Shaping a nanobody against 7,8-dihydroneopterin aldolase

Our starting design is a 117-residue nanobody that sits across helix, strand and loop residues of 7,8-dihydroneopterin aldolase from an unclassified member of the Acidobacteriota. Every structure and binding outcome here is a computer prediction, not a measurement.

Target: MTDRVFVSGLELYCIIGVNDWERHVLQKVRIDLEMEADCRTAGASDSLAAALDYRAVAKHVQSLVEGSTYRLVEALAERLAAEVLAHFPAVSAVTVRVAKPGAVRFAEAVGVEIRRSREGGA

Starting nanobody: QVQLQESGGGLVQAGGSLRLSCKASGIFFRFTTDTWYRQAPGKERELVALIGRLGNTDTVDSVKGRFTISRDNVQNTVYLEMNNLKPEDTAVYYCNALRSRSGVHYWGQGTQVTVSS

Modelled complex:
């Protein structure tokens, strides 16, 4: 049983995509995060200090995305997952969803969803 | 009324340096993602550099290591420092501000940079 803290629907602009036109147009991306972290202490104490700082997570993600020029949504997702785990020790695993709304005709969005945890291989 | 005004262009010899400025009125750069674009004669406009609202930057490969974008939120100005200029950098350079909440872009009128060999 693992509690999750989330940030849903973070809409940011960056350079993303492999096509020549995409290298010169800021495109909207939608970022969703689900972070596995123990919420029990914060819930029992009603203490801000015991809670995962989701505002700080969102700002870190914003900084990474808005200054980025990746070609693949997979690369952006990998970078975001790695940065969340590196900078927020309370997060044991993160699920990152990166979507490009309206990038494919007749689809609401296309993108990738990945999960990464601190439990790397041995 | 939002206005962006570029300055600092001109004629320079190859290997030289220029610093472009883009001063905004009617909008604050701390709330925008800002970019420099350029358009050479007979070519499509291309992105050169960008700076996010929180200060992260990137530049395109052709100018990486030579051009640096920066922003001064107190003076409400975005800069492009261009070093080791080459004739192929000759273009009109445009400043752009994107207000992310609205998706609205604002453009300057451009400044000419000419690099002689």
């Amino acid at each position: 049983m693992t509690d999750r803290v989330f940030v849903s629907g973070l809409e940011l602009y960056c350079i993303i995509g492999v096509n020549d036109w995409e290298r010169h147009v800021l495109q909207k991306v939608r970022i969703d995060l689900e972070m596995e972290a123990d919420c029990r202490t914060a819930g029992a104490s009603d203490s801000l200090a015991a809670a995962l700082d989701y505002r700080a997570v969102a700002k870190h993600v914003q900084s990474l995305v808005e200054g980025s020029t990746y070609r693949l949504v997979e690369a952006l997702a990998e970078r975001l997952a790695a940065e969340v785990l590196a900078h927020f020790p309370a997060v044991s695993a993160v699920t990152v969803r990166v979507a490009k709304p309206g990038a494919v005709r007749f689809a609401e969005a296309v993108g990738v969803e990945i999960r990464r945890s601190r439990e790397g291989g041995a | 009324q939002v206005q962006l005004q570029e300055s600092g262009g001109g004629l320079v010899q190859a290997g030289g340096s220029l610093r472009l400025s883009c001063k905004a009125s009617g909008i604050f750069f701390r709330f925008t993602t800002d970019t420099w674009y350029r358009q050479a004669p007979g070519k499509e406009r291309e992105l050169v550099a960008l700076i996010g609202r929180l200060g992260n930057t990137d530049t395109v490969d052709s100018v990486k290591g030579r051009f640096t974008i920066s922003r001064d939120n107190v003076q409400n100005t975005v800069y492009l420092e261009m070093n080791n200029l080459k004739p192929e950098d000759t273009a009109v350079y445009y400043c752009n501000a994107l207000r992310s909440r609205s998706g609205v872009h604002y453009w300057g009128q451009g400044t000419q940079v000419t690099v002689s060999s």

Numbering runs sequentially along each chain. The binder's framework residues Tyr37, Glu46 and Leu47 gather around target His24. In CDR2, Arg53, Leu54 and Asn56 meet the target helix bearing Ser63 and Glu66, while Asp58 reaches target Thr69. In CDR3, Leu98 rests on target Tyr13 and Leu26. Mutations are always in the binder, and each candidate is compared with the parent sequence, the best design so far.

Problem. Binder Thr33 grazes target Leu26 and Glu66, Leu54 lies on target Lys59, Gln62 and Ser63, Asp58 hydrogen-bonds to target Thr69, and Gly103 skims target Tyr13. May I ask whether p.Thr33Ala, p.Leu54Val, p.Asp58Leu and p.Gly103His loosen the hold?

Solution. Yes, the predicted hold is greatly reduced, and no reliable pose emerges. Shortening Leu54 or removing the polar group at 58 may contribute, but we cannot separate the mutations.

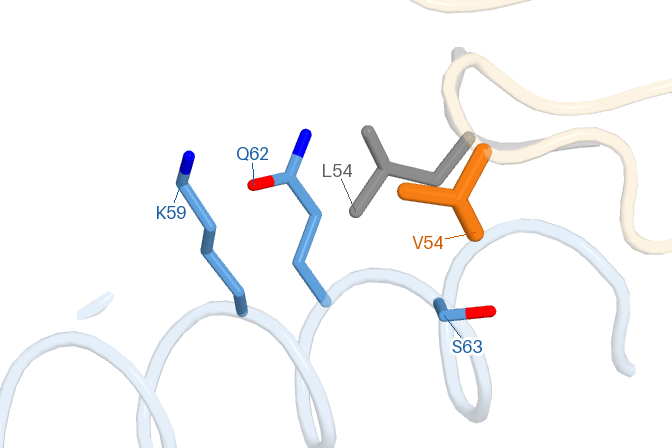
Here p.Leu54Val is overlaid on the parent pose near target Lys59, Gln62 and Ser63, with the old side chain gray, the new orange and target residues blue. In every panel, a dashed line is a polar contact in that particular model; the discussion ignores those that don't recur across predictions.

Problem. Binder Leu50 brushes target Leu26, Glu66, Ser68 and Thr69, Arg53 forms a salt bridge with target Glu66, and Asn56 hydrogen-bonds to target Ser63. Do p.Leu50Met, p.Arg53Phe and p.Asn56Gln favour or disfavour binding?

Solution. They strongly disfavour predicted binding, leaving the placement uncertain. Phenylalanine cannot pair with a negative charge, so the salt bridge is one suspect.

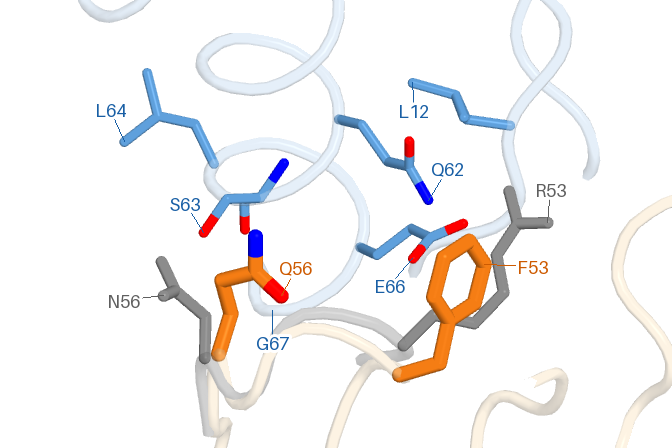
Mutations p.Asn56Gln and p.Arg53Phe are overlaid on the parent pose near target Ser63 and Glu66.

Problem. Evaluate the effect on affinity of p.Leu50Gly alone, at that same lightly touching leucine.

Solution. Predicted affinity falls sharply, with no dependable pose. Such faint contacts do not explain this; perhaps leucine fills space that supports its neighbours in this parent.

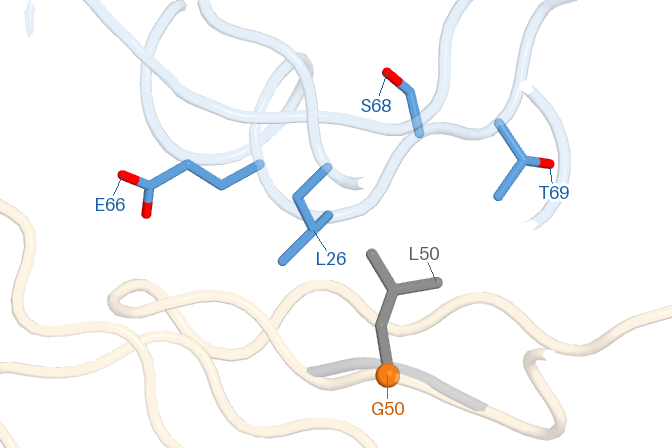
Mutation p.Leu50Gly is overlaid on the parent pose near target Leu26, Glu66, Ser68 and Thr69.

Problem. Binder Thr33 only grazes the target, Ser100 skims target Tyr13 and Glu66, and Ser102 has no steady contact. Say we introduce p.Thr33Tyr, p.Ser100Pro and p.Ser102Asp. Gain, loss or no real change?

Solution. A predicted gain, and this becomes the parent sequence. Tyr33 packs against target Tyr13, Leu26 and Glu66, hydrogen-bonding to Glu66 and the Tyr13 backbone. Binder Pro100 also rests on target Tyr13, while Asp102 still makes no steady contact. A large ring with a polar tip plausibly suits this mixed surface, though the three mutations share the credit.

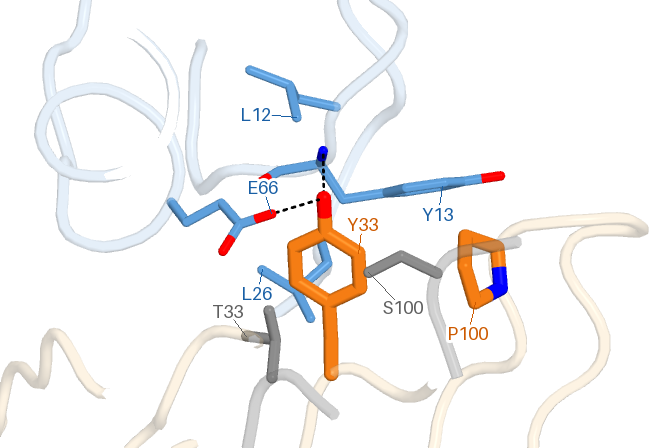
Mutations p.Thr33Tyr and p.Ser100Pro are shown near target Tyr13, Leu26 and Glu66.

Problem. Binder Tyr33 and Arg53 both engage target Glu66, Leu50 now rests on target Gly67, and Gly103 skims target Tyr13. Would p.Tyr33His, p.Leu50Met, p.Arg53Leu and p.Gly103Ser strengthen the grip?

Solution. No, the modelled grip is much weaker and the pose unresolved. Histidine lacks tyrosine's reach and leucine lacks arginine's charge, so target Glu66 may lose both partners.

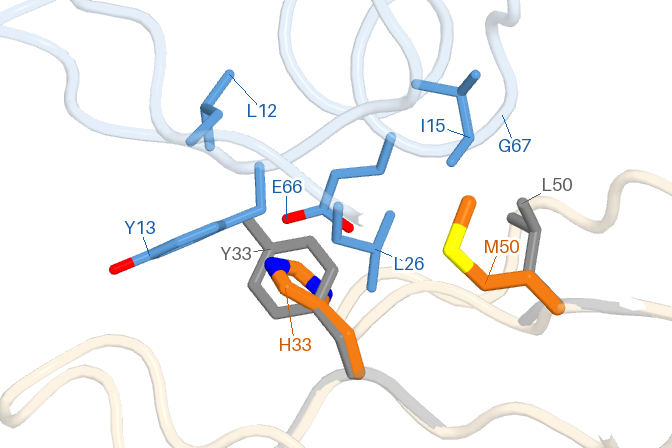
Mutations p.Tyr33His and p.Leu50Met are overlaid on the parent pose near target Tyr13, Leu26, Glu66 and Gly67.

Problem. Binder Tyr33 and Pro100 pack on target Tyr13, and Arg53 pairs with target Glu66. Is binding impaired by p.Tyr33Thr, p.Arg53Gln and p.Pro100Ser?

Solution. Yes, predicted binding is severely impaired, without a trustworthy pose. Thr33 and Ser100 are the starting residues, and that design does settle on the target, which casts suspicion on uncharged Gln53, although Asp102 also differs.

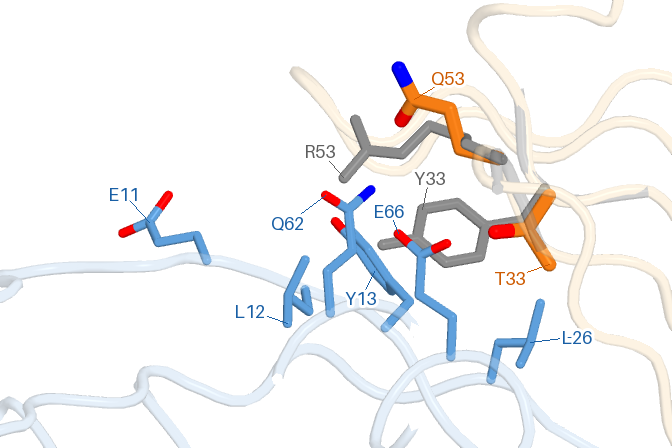
Mutations p.Tyr33Thr and p.Arg53Gln are overlaid on the parent pose near target Tyr13, Leu26 and Glu66.

Problem. Binder Asn56 packs against target Ser63 and hydrogen-bonds to its backbone. Does p.Asn56Ser reduce the binder's hold?

Solution. No, the predicted hold becomes firmer, and Ser56 is carried forward. It keeps the backbone hydrogen bond but gives up the packing. The contacts alone do not explain the gain; a smaller polar group may fit more easily against the helix.

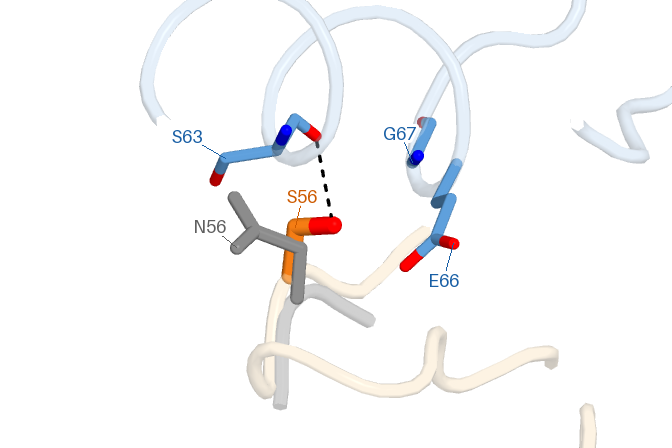
Mutation p.Asn56Ser is shown near target Ser63, Glu66 and Gly67.

Problem. Binder Phe29 has no steady contact, Tyr33 and Arg53 hold target Glu66, and Ser56 bonds to target Ser63. Comment on whether p.Phe29Leu, p.Tyr33Ile, p.Arg53Thr and p.Ser56Ala favour binding.

Solution. They heavily disfavour computed binding, and no clear pose forms. Two hydroxyls and a positive charge leave the interface together, probably stripping polar partners from the target helix.

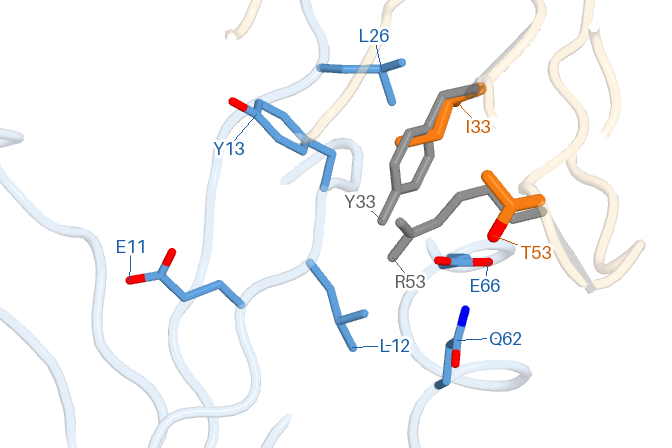
Mutations p.Tyr33Ile and p.Arg53Thr are overlaid on the parent pose near target Tyr13, Leu26 and Glu66.

Problem. Binder Asp58 touches and hydrogen-bonds to target Thr69. What does p.Asp58Tyr do to affinity?

Solution. Predicted affinity increases, and Tyr58 joins the parent sequence. The ring packs on target Thr69 without the hydrogen bond, and binder Leu50 gains contact with target Ile15. Covering this patch seems worth more than the polar bond.

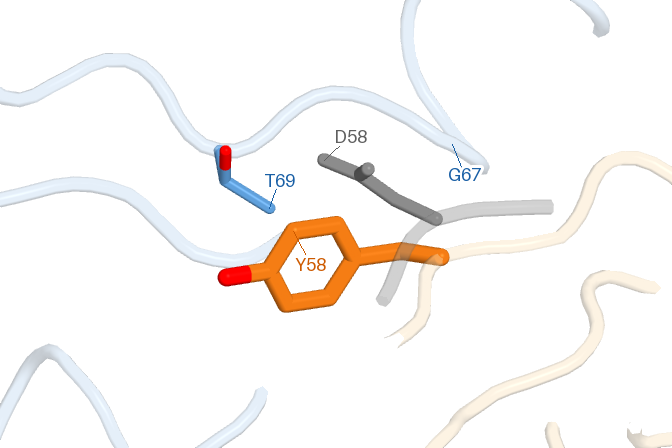
Mutation p.Asp58Tyr is shown near target Gly67 and Thr69.

Problem. Binder Asp34 has no steady contact, Thr35 grazes target Leu26, Leu50 packs on target Ile15, and Thr57 skims target Gly67. Suppose we make p.Asp34Thr, p.Thr35Val, p.Leu50Gly and p.Thr57Asn. Gain, loss or neither?

Solution. A predicted gain, and all four are kept. Val35 packs on target Leu26, a natural hydrophobic pairing, while Thr34 and Asn57 add no contacts. Gly50 withdraws from the target, and binder Tyr58 extends onto target Ile15 and Gly67. The ring may take over the vacated space, which could explain why Gly50, so costly alongside Asp58, is accommodated here.

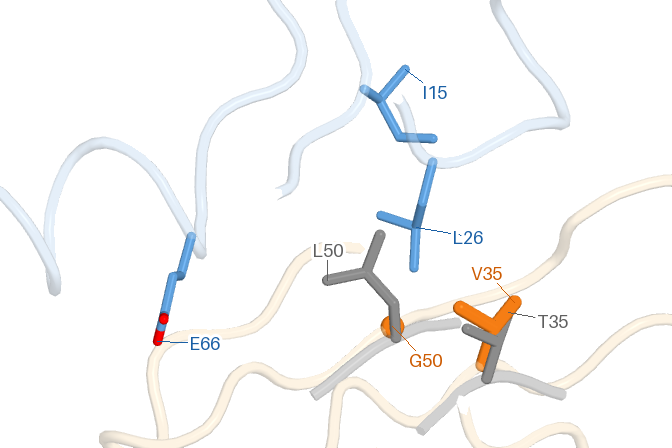
Mutations p.Leu50Gly and p.Thr35Val are shown near target Ile15, Leu26 and Glu66.

Problem. Binder Arg53 pairs with target Glu66, Ser56 now bonds to both backbone and side chain of target Ser63, and Gly103 skims target Tyr13. Would p.Arg53Ser, p.Ser56Gly and p.Gly103Leu tighten the grip?

Solution. No, the predicted grip weakens greatly. The binder backbone at 53, 55 and 56 hydrogen-bonds to target Glu66, and Leu103 packs on target Tyr13. But the salt bridge and the bonds to target Ser63 vanish, as do Tyr33's bond to Glu66 and Leu54's packing on Ser63. The new contacts apparently cannot replace these side-chain interactions.

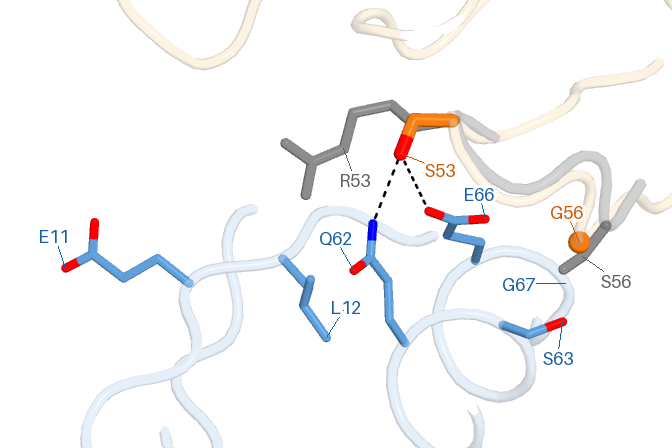
Mutations p.Arg53Ser and p.Ser56Gly are shown near target Ser63 and Glu66.

Problem. Binder Tyr58 covers target Ile15, Gly67 and Thr69. Is binding impaired by p.Tyr58Asp?

Solution. Yes, predicted binding suffers badly and the placement becomes unreliable. Asp58 is accommodated in earlier parents with Leu50, but with Gly50 there is probably nothing large enough to fill this region.

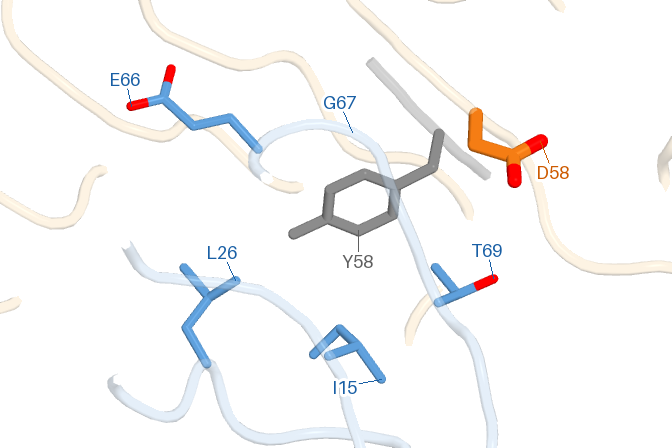
Mutation p.Tyr58Asp is shown near target Ile15, Gly67 and Thr69.

Problem. Binder Tyr33 and Leu98 pack on target Tyr13 and Leu26, while Arg53 and Leu54 engage the target helix. Might p.Tyr33His, p.Arg53Leu, p.Leu54Phe and p.Leu98Tyr reduce the hold?

Solution. Yes, the computed hold is far looser, with no convincing pose. Lost bonds to target Glu66 or crowding by the new rings could each be responsible.

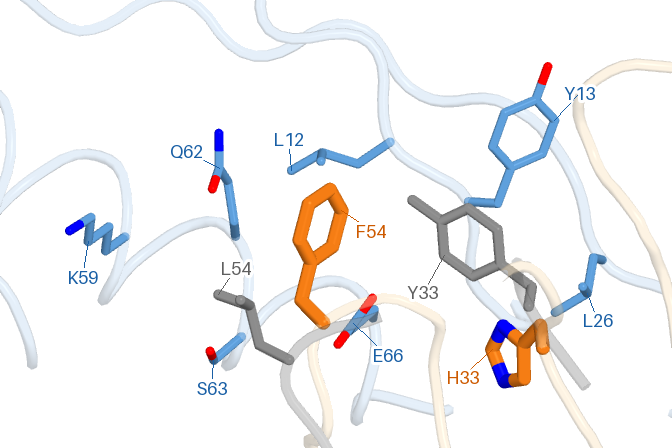
Mutations p.Leu54Phe and p.Tyr33His are shown near target Tyr13, Gln62, Ser63 and Glu66.

Problem. Binder Gly52 grazes target Glu66, Leu54 lies along target Lys59, Gln62 and Ser63, and Asn57 skims target Gly67. Do p.Gly52Thr, p.Leu54Gln and p.Asn57Thr favour or disfavour binding?

Solution. They strongly disfavour predicted binding, and the pose is undetermined. Threonine may crowd the space at 52, and glutamine may pack less well than leucine.

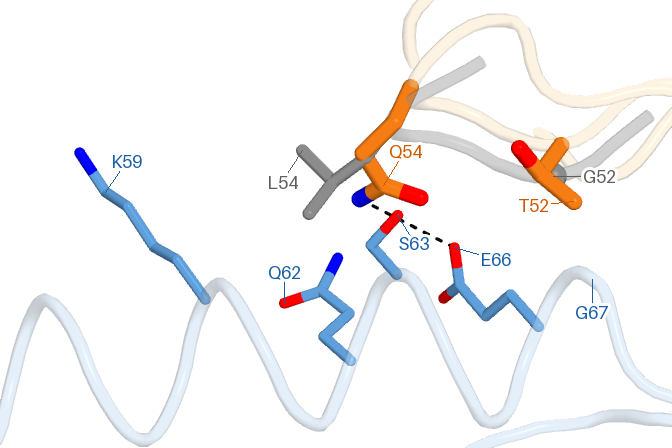
Mutations p.Leu54Gln and p.Gly52Thr are shown near target Lys59, Gln62, Ser63 and Glu66.

Problem. Binder Val35 and Leu98 both pack on target Leu26, Asn57 skims target Gly67, and Tyr58 covers the patch around target Ile15. Evaluate the effect of p.Val35Gly, p.Asn57Thr, p.Tyr58Lys and p.Leu98Phe on affinity.

Solution. Predicted affinity decreases. Lys58 keeps tyrosine's packing partners and bonds to the backbone of target Glu66. Around target His24, binder Glu46 and Leu47 gain contacts while Tyr37 loses its bond. Gly35 loses contact and Phe98 retains only target Tyr13, so uncovering target Leu26 is a plausible cause.

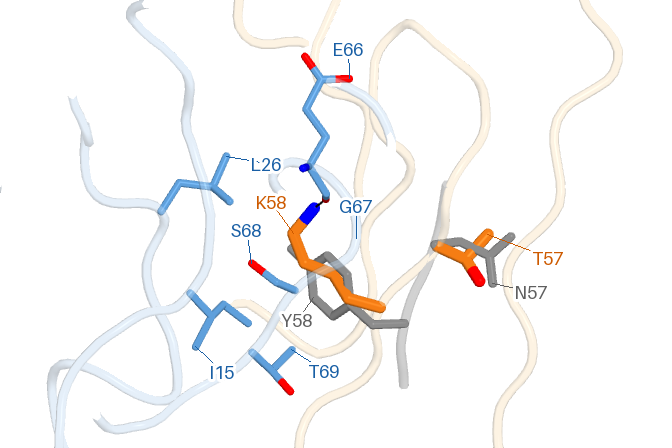
Mutations p.Tyr58Lys and p.Asn57Thr are shown near target Ile15, Glu66, Gly67 and Thr69.

Problem. Binder Leu54 packs on target Lys59, Gln62 and Ser63, and its backbone bonds to target Glu66. Say we engineer p.Leu54Asn. Gain, loss or no real change?

Solution. A large predicted loss. Asn54 still touches target Gln62 and Ser63 but loses Lys59 and the bond to Glu66. It hydrogen-bonds to Ser63, while binder Ser56 trades its bond to that side chain for packing. Even this polar helix seems to prefer leucine, whose shape can lie along the carbon portions of its side chains.

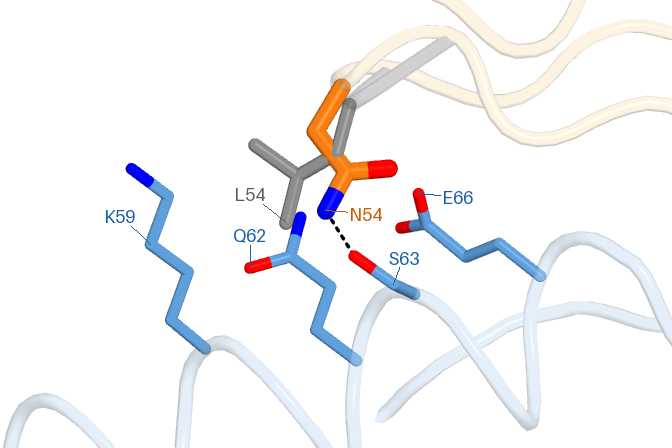
Mutation p.Leu54Asn is shown near target Lys59, Gln62, Ser63 and Glu66.

Problem. Binder Tyr33 spans target Tyr13, Leu26 and Glu66, Leu54 and Ser56 meet target Ser63, and Gly103 skims target Tyr13. Would p.Tyr33Arg, p.Leu54Trp, p.Ser56Thr and p.Gly103Arg strengthen the grip?

Solution. No, the modelled grip is much weaker, and no pose is well supported. Arg33 could in principle pair with target Glu66, but the added bulk across these positions may prevent a close fit.

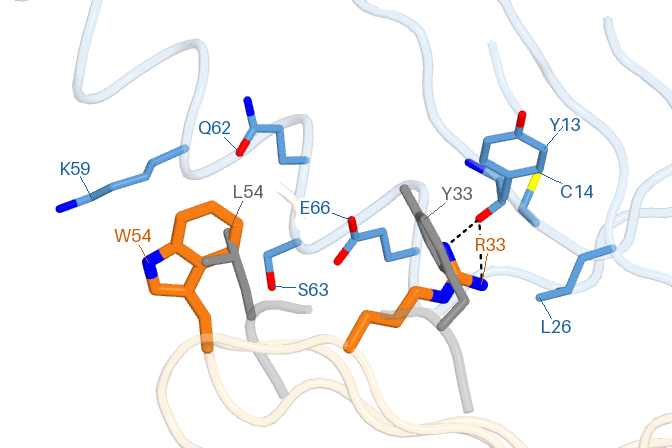
Mutations p.Tyr33Arg and p.Leu54Trp are shown near target Tyr13, Lys59, Ser63 and Glu66.

Problem. Binder Tyr33, Leu98 and Pro100 all pack on target Tyr13. Is binding impaired by p.Tyr33Ile, p.Leu98Ile and p.Pro100Ser?

Solution. Yes, predicted binding is greatly impaired, with no secure pose. Arg53 remains, so its charge is evidently not enough; the cluster around target Tyr13 probably needs the right shapes as well as hydrophobicity.

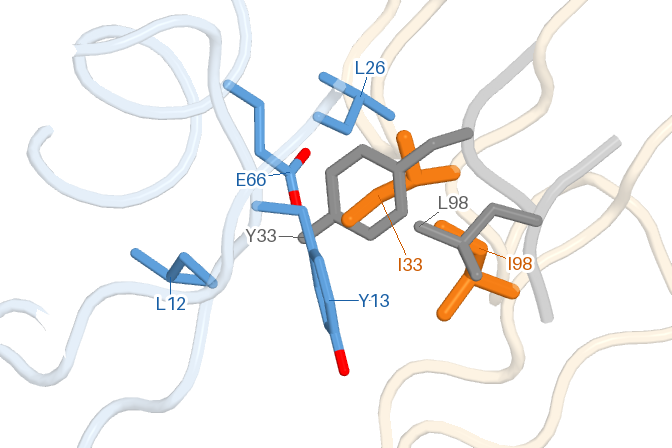
Mutations p.Tyr33Ile and p.Leu98Ile are shown near target Tyr13, Leu26 and Glu66.

The best design overall carries p.Thr33Tyr, p.Asp34Thr, p.Thr35Val, p.Leu50Gly, p.Asn56Ser, p.Thr57Asn, p.Asp58Tyr, p.Ser100Pro and p.Ser102Asp. Its interface is confidently modelled, and its predicted binding is far better than the starting design's.

Final nanobody: QVQLQESGGGLVQAGGSLRLSCKASGIFFRFTYTVWYRQAPGKERELVAGIGRLGSNYTVDSVKGRFTISRDNVQNTVYLEMNNLKPEDTAVYYCNALRPRDGVHYWGQGTQVTVSS

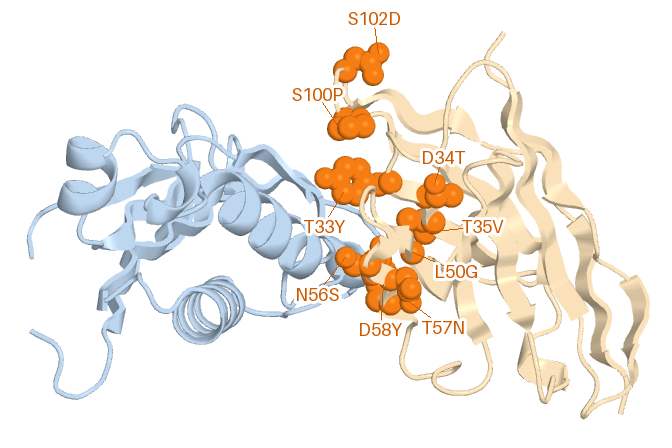
The final complex shows the target in pale blue, the binder in pale orange and side chains that differ from the start as orange spheres.

What does this target want? The predictions favour covering its Tyr13 and Leu26 with a fitted, largely hydrophobic cluster of binder Tyr33, Val35, Leu98 and Pro100. At target Glu66 they favour Tyr33's hydroxyl and Arg53's positive charge, although neither position is mutated alone. Binder Tyr37 and Leu47 hold target His24 and are never varied.

Single mutations give the clearest guidance. The predictions favour leucine at binder 54 along the helix, a small polar serine at 56 beside target Ser63, and tyrosine at 58 over target Ile15, Gly67 and Thr69. They argue against asparagine at 54 and against pairing Gly50 with Asp58. More tentatively, they advise against neutralising position 53, replacing Tyr33 or leaving target Leu26 uncovered.